Mutating a nanobody against an enterobacterial surface composition regulator

The target is the surface composition regulator from Enterobacterales: MINFEKIILEYSEQYTDFAASTIAFMESQEKKIDADEISRRIPQEKRPFFNERLGHYRDIYRPQQ

The starting nanobody, numbered sequentially along its chain, is: QVQLQESGGGLVQAGGSLRLSCAASGTIFAIFLMGWYRQAPGKEREFVAAIFLNGITIYADSVKGRFTISRDNAKNTVYLQMNSLKPEDTAVYYCAVDALLDGSTGLVDYWGQGTQVTVSS

Here is the predicted structure of the unmutated complex.
């Protein structure tokens, strides 16, 4: 009934980047999260971009202290 | 669990304004996307507007310039300011969210019960 799929497809870069940021942040808070499960909502053509952004945000949120 | 509570619907004359609100409550970590859909009698549901957590907004062409979507992240609440209302805006307006819950591994979509907006000529 509710269908965000069209909006996600049209704005897929913004959605993908935000999803990657949120996953990395949750991991830094030691919350259990399945990045693969969340990535299934991302168009397959954007999966390399998602993985690149996820790596980026994981580096940002990784504790140095 | 997420609960969506819509308010602000009603009867208004053409040219008037209404402000819809939808508050999300529950064990929510983040709401990626909040938005509004509407369904007029005998018609298919149509997208109205959406707003990302980072503030990017999306509008259907039929409402651009008349409707403004906003969100208050502290309250997990989305608003739809509807100005210059026309009889063709008459519909049940549904709040929708795409959310990540505390303790959840995936995104879940939630749907409101709807609020009636009636614009008389």
């Amino acid at each position: 009934m509710i269908n965000f799929e069209k909006i996600i497809l049209e704005y897929s870069e913004q959605y993908t980047d935000f999803a990657a940021s949120t996953i990395a942040f949750m991991e830094s808070q030691e919350k259990k999260i399945d990045a693969d499960e969340i990535s299934r909502r991302i168009p397959q053509e954007k999966r390399p971009f998602f993985n690149e952004r996820l790596g980026h945000y994981r580096d940002i949120y990784r504790p140095q202290q | 669990q997420v609960q969506l509570q819509e308010s602000g619907g009603g009867l208004v004359q053409a040219g008037g304004s209404l402000r819809l609100s939808c508050a999300a409550s529950g064990t929510i970590f983040a709401i990626f996307l909040m938005g509004w859909y509407r369904q007029a009698p005998g018609k298919e549901r149509e997208f109205v507007a959406a707003i990302f957590l980072n503030g990017i907004t999306i509008y259907a062409d039929s409402v651009k310039g008349r409707f403004t979507i906003s969100r208050d992240n502290a309250k997990n609440t989305v608003y739809l300011q509807m100005n210059s209302l026309k009889p063709e805006d008459t519909a049940v307006y549904y709040c929708a969210v795409d959310a990540l819950l505390d303790g959840s591994t995936g995104l879940v979509d939630y749907w409101g019960q709807g609020t009636q907006v009636t614009v008389s000529s």

All structures and effects here are computed rather than measured, and each outcome comes from comparing predicted interfaces.

With L53M, the binder is predicted to hold the target about as tightly as before. Leu53 in CDR2 lies against the target's Phe18, and methionine keeps that contact. Either flexible hydrophobic side chain seems able to cover the ring. The starting design remains our reference, the best design so far.

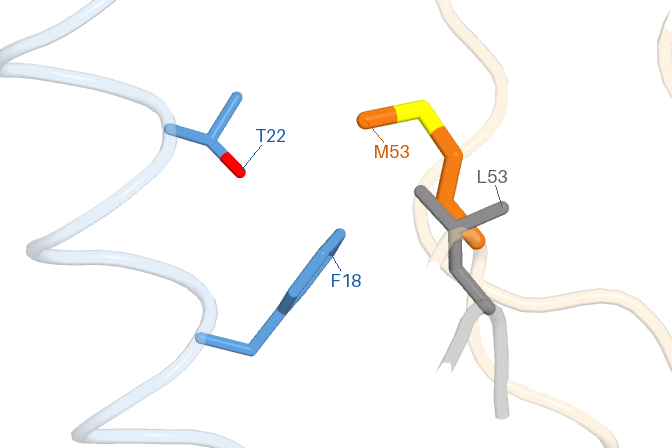
L53M near the target's Phe18 and Thr22, with the old side chain in gray, the new one in orange and target residues in blue. Here and below, any dashes link polar atoms that lie close in one sampled model; the discussion ignores those that don't recur across predictions.

Per the model, D98S probably lowers affinity. Asp98 in CDR3 touches the target's Phe4, hydrogen-bonds to Tyr15 and forms a salt bridge with Arg41. The mutant cannot be placed reliably on the target. Serine is shorter and uncharged, so losing the salt bridge is a likely cause. We keep aspartate.

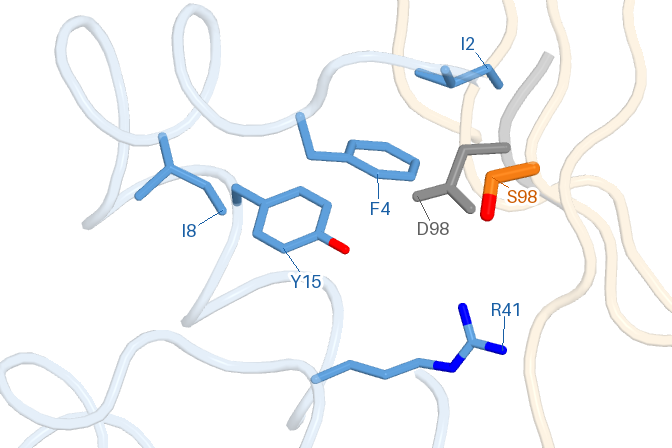
D98S with the target's Phe4, Tyr15 and Arg41.

For F29D+I58L, the predicted call is better. In CDR1, Phe29 rests on the target's Thr22, Phe25 and Met26, whereas Asp29 forms a salt bridge with Lys31. In CDR2, Leu58 retains isoleucine's contacts with the target's Ile7 and Tyr11. Elsewhere the binder gains contacts with Met26, Phe18 and Ile38, while its Phe32 and Asp98 lose theirs with Tyr15. The new charge pair is an attractive explanation, but neither mutation is tested alone. This mutant becomes the reference.

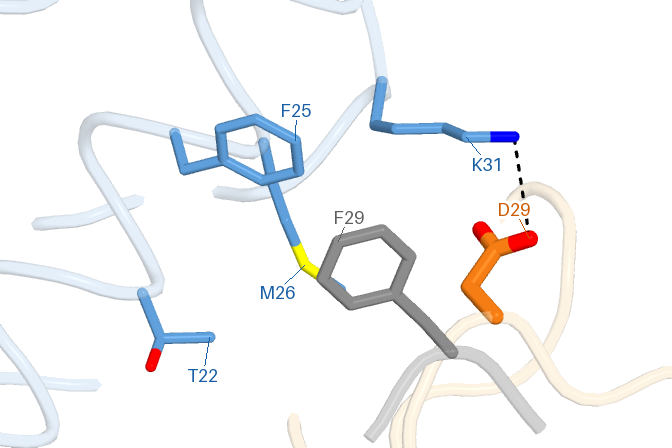
F29D with the target's Thr22, Phe25, Met26 and Lys31.

D29R+L58M is a large predicted loss for binding, and the complex becomes uncertain. Arginine puts a positive charge where aspartate pairs with the target's Lys31, plausibly turning attraction into repulsion. Methionine may also fit less well than leucine against the target's Ile7 and Tyr11. Neither is kept.

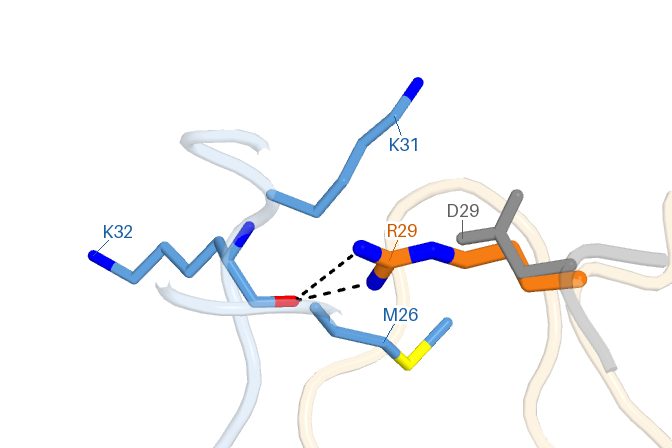
D29R with the target's Met26, Lys31 and Lys32.

With L33F+T105V, the modelled binder appears to bind far less tightly. The binder's Leu33, in CDR1, sits against the target's Phe4 and Tyr15, where a rigid ring could be too bulky. Thr105 in CDR3 contacts the target's Lys32, makes a backbone hydrogen bond with Asp34 and hydrogen-bonds to Glu37. Valine has a similar shape but no hydroxyl. No dependable structure emerges to apportion the blame, and the reference stands.

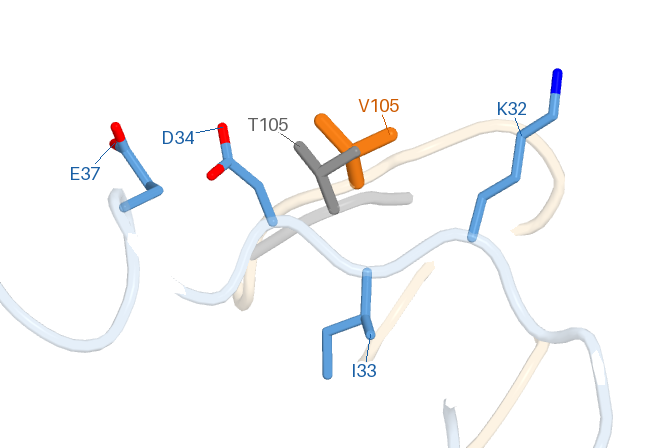
T105V with the target's Lys32, Ile33, Asp34 and Glu37.

The model suggests that S104F+L107W lowers affinity sharply. In CDR3, Ser104 only grazes the target's Lys32 and Ile33, while Leu107 leans on Ile38 and Arg41. With aromatic rings at both positions, the binder finds no convincing placement. Either ring might crowd the loop against the target, and both are dropped.

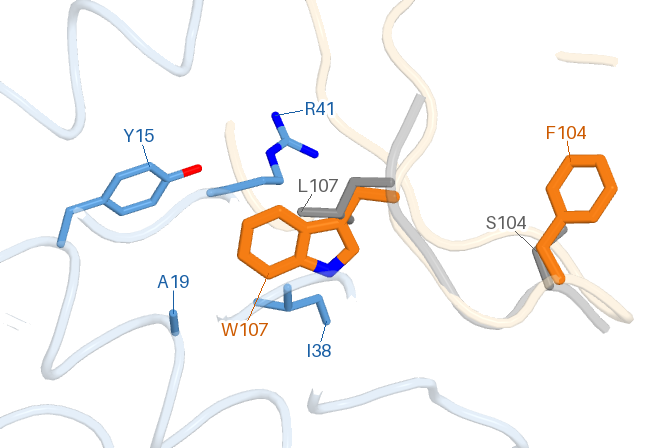
L107W and S104F, with the target's Tyr15, Ala19, Ile38 and Arg41.

For D98E+T105R, the computed call is worse. Glutamate keeps the charge that pairs with the target's Arg41 but reaches farther. Arginine replaces the compact Thr105 with a long cation beside the target's Lys32, although the acidic Asp34 and Glu37 are also near. The binding geometry is uncertain, so this mutant alone cannot tell us which change hurts. The reference is unchanged.

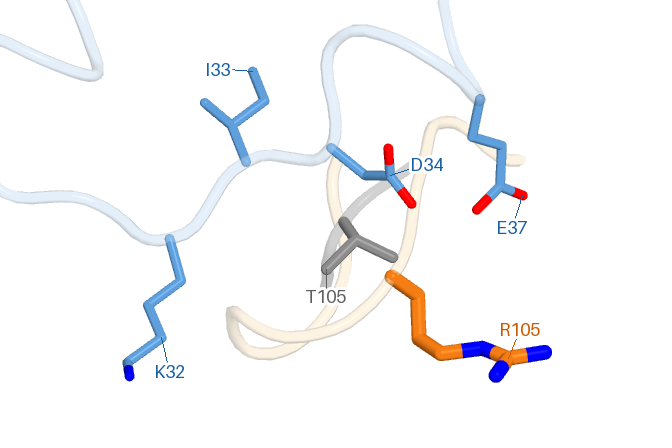
T105R with the target's Lys32, Ile33, Asp34 and Glu37.

L100R is expected to be a heavy loss for binding. Leu100 in CDR3 nestles against the target's Met26 and Ile33, and with arginine the model no longer settles on a complex. A charged group is probably a poor partner for this hydrophobic patch, especially with target lysines close by. Leucine stays.

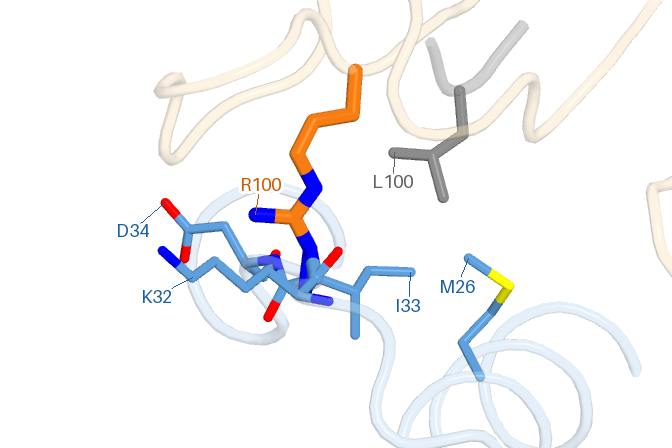
L100R with the target's Met26, Lys32, Ile33 and Asp34.

With D29W, predicted binding is much weaker, and the binder's position is unresolved. Tryptophan adds bulk and cannot form aspartate's salt bridge with the target's Lys31. This single mutation supports the value of Asp29, though it does not separate charge from size. We retain aspartate.

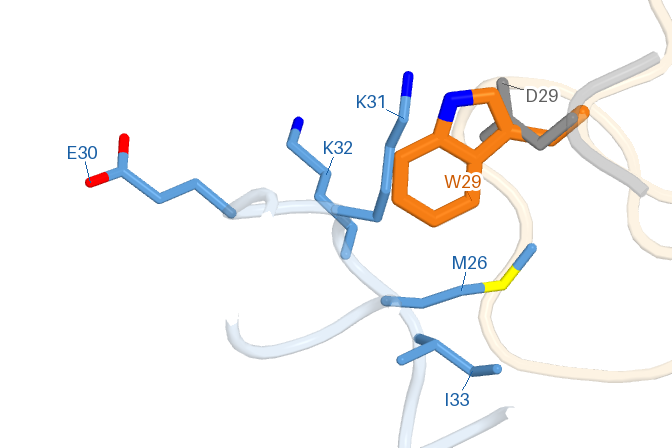
D29W, laid onto the reference's pose, with the target's Met26, Glu30, Lys31 and Lys32.

Per the model, F52Y+D109T probably weakens binding greatly. Phe52 in CDR2 lies among the target's Gln14, Tyr15 and Phe18, where an added hydroxyl may be hard to accommodate. Asp109 in CDR3 touches the target's Phe4 and forms a salt bridge with Arg41, which threonine cannot replace. Either could explain the lack of a trustworthy complex, and we discard both.

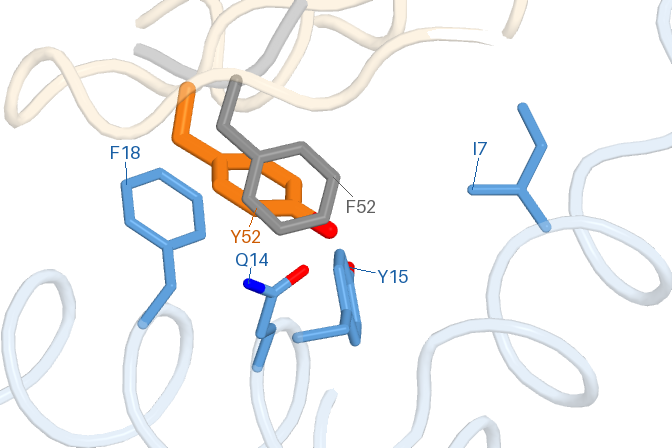
F52Y with the target's Ile7, Gln14, Tyr15 and Phe18.

For G103Y, the predicted call is far worse. Gly103 in CDR3 merely brushes the target's Lys32, yet tyrosine leaves the binder without a well-defined docking position. Glycine permits backbone angles that other residues resist, so the loop may need its flexibility or simply lack room for a ring. Glycine stays.

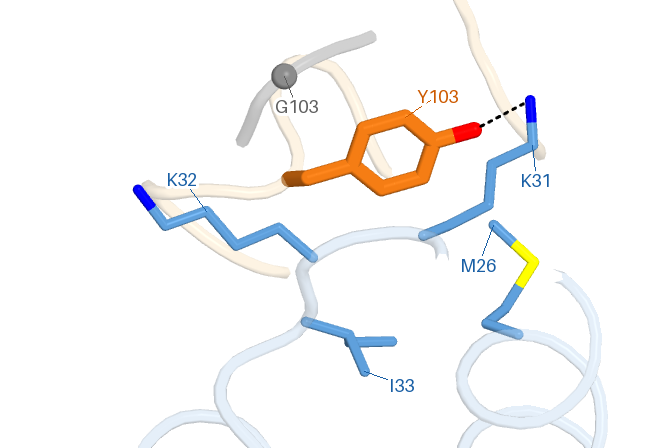
G103Y with the target's Met26, Lys31, Lys32 and Ile33.

D98E+T105P is a predicted gain for binding. Glu98 keeps the contact with the target's Phe4 and the salt bridge with Arg41, and restores the hydrogen bond to Tyr15. Pro105 gives up Lys32 and the hydrogen bond to Glu37, but meets the target's Ile33 and preserves the backbone bond with Asp34. The binder's Leu107 also gains a backbone hydrogen bond to Arg41. Glutamate's reach and proline's rigidity may both help. Since D98E+T105R also contains Glu98, arginine now looks like that mutant's problem. Both mutations enter the reference.

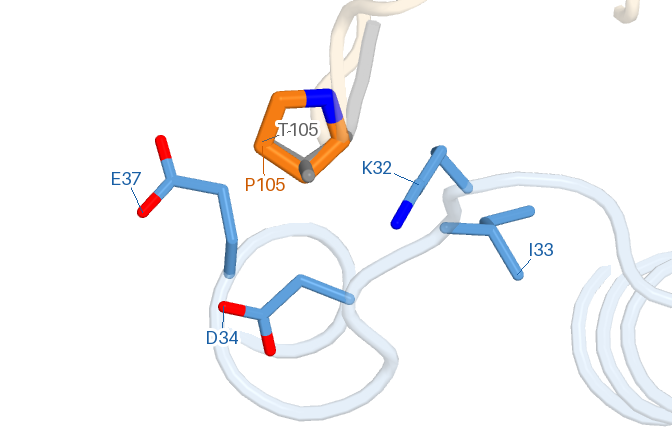
T105P with the target's Lys32, Ile33, Asp34 and Glu37.

With N54P, the binder is predicted to bind more tightly. Asn54 in CDR2 touches the target's Phe18, while proline makes no lasting contact at all. Elsewhere, the binder's Asp29, Phe32 and Leu33 pick up the target's Met26, Tyr15 and Ile7, respectively, while its Phe47, Leu53 and Leu58 lose Ile7, Phe18 and Tyr11. The benefit seems indirect, perhaps from a stiffer turn that reseats the binder. Pro54 is carried forward.

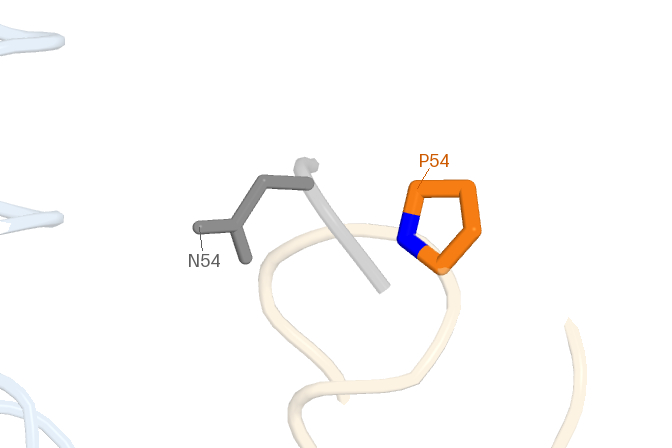
N54P, with the old binder laid onto the new pose and no target residue close enough to draw.

According to the model, F32L+I56L probably leaves affinity about the same. In CDR1, the binder's Leu32 keeps the target's Tyr15 and Phe18 but lacks phenylalanine's contacts with Ala19 and Thr22. In CDR2, Leu56 keeps the target's Tyr11 and loses Gln14. The aromatic contacts that remain may be the ones that matter most. With no clear gain, the reference stands.

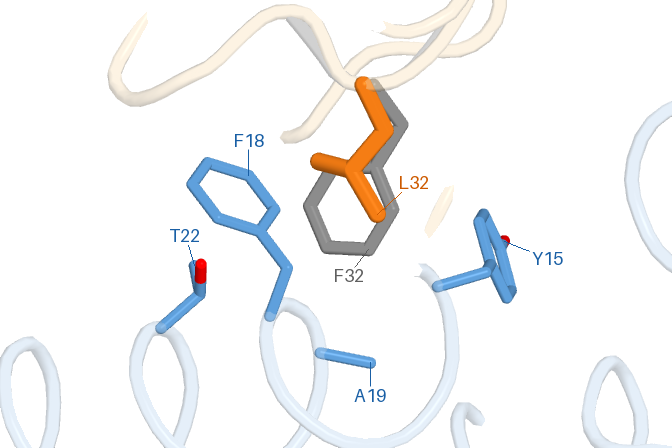
F32L with the target's Tyr15, Phe18, Ala19 and Thr22.

For P54H, the computed call is far worse. Unlike proline, histidine reaches the target, touching Phe18 and hydrogen-bonding to Thr22. The binder also gains contacts with Ile2, Ile7 and Tyr11, but its Phe32, Leu33 and Ala50 lose the target's Tyr15, Ile8 and Phe4, respectively. Direct contacts here apparently do not compensate for disturbing the hydrophobic center of the interface. Proline stays.

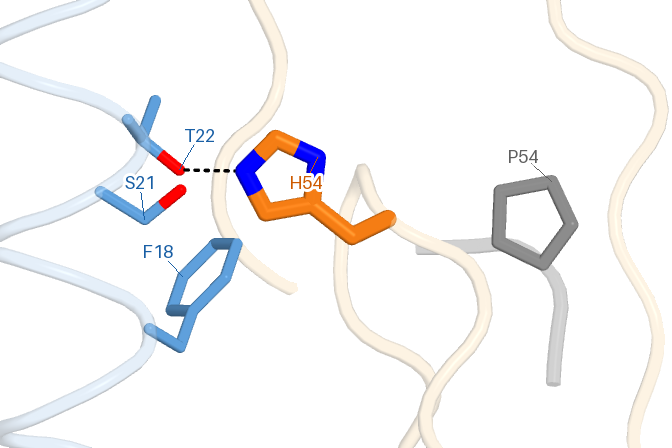
P54H, with the old binder laid onto the new pose, near the target's Phe18, Ser21 and Thr22.

L33I is a modelled gain for binding. Leucine and isoleucine at this CDR1 position touch the same target residues, Phe4, Ile7, Ile8 and Tyr15, so the contacts do not explain the result. Isoleucine branches closer to the backbone and may fit the patch more snugly. The mutant becomes the reference.

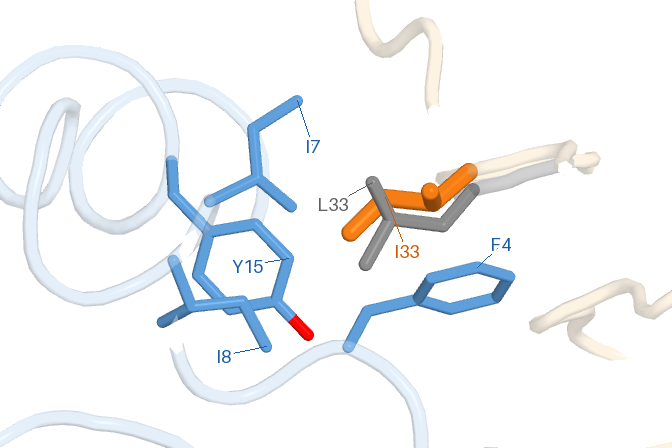
L33I with the target's Phe4, Ile7, Ile8 and Tyr15.

With P54H+I56N, the binder appears in the prediction to bind less tightly, and it shifts on the target. His54 now meets the target's Phe25 and hydrogen-bonds to Tyr61, while the polar Asn56 trades isoleucine's Tyr11 and Gln14 contacts for Phe18. The binder's Phe32 leaves Tyr15 and Phe18 for Ile23 and Ile38. Histidine again accompanies a rearranged interface, though asparagine may contribute. Neither is kept.

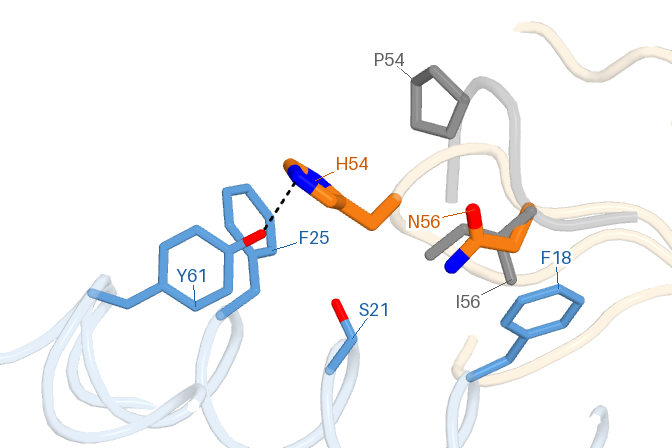
I56N and P54H, with the old binder laid onto the new pose, near the target's Phe18, Phe25 and Tyr61.

The best design carries F29D+L33I+N54P+I58L+D98E+T105P. Its interface is confidently modelled, and it is predicted to bind far better than the starting nanobody.

Its sequence is: QVQLQESGGGLVQAGGSLRLSCAASGTIDAIFIMGWYRQAPGKEREFVAAIFLPGITLYADSVKGRFTISRDNAKNTVYLQMNSLKPEDTAVYYCAVEALLDGSPGLVDYWGQGTQVTVSS

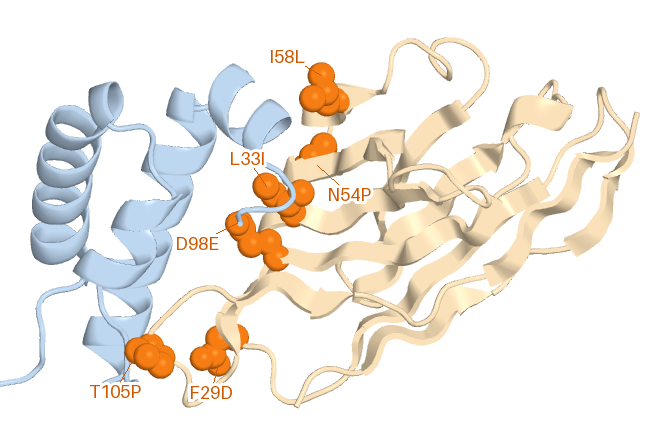
The final complex, with the target in pale blue, the binder in pale orange and side chains that differ from the start as orange spheres.

For this target, the predictions favor a closely fitted hydrophobic center. Isoleucine at binder position 33 covers the target's Phe4, Ile7, Ile8 and Tyr15, while the binder's Phe32 and Phe52 cover Tyr15 and Phe18. Aliphatic residues at binder positions 56 and 58 line the same helical face, and Leu100 and Leu107 meet the target's Met26, Ile33 and Ile38. Around this center, the predictions favor acids: Asp29 and Asp102 facing the target's Lys31, and Glu98 and Asp109 facing its Arg41. They also favor proline at binder position 54, and at 105 alongside Glu98, with glycine kept at 103.

Modest hydrophobic swaps appear tolerated at binder positions 32, 53 and 56. The predictions argue against serine at 98, arginine at 100, histidine at 54 and large rings at 29 or 103. On the weaker evidence of paired mutations, they also discourage arginine at 29 or 105, added bulk at 33, 52, 104 or 107, and removing the acid at 109.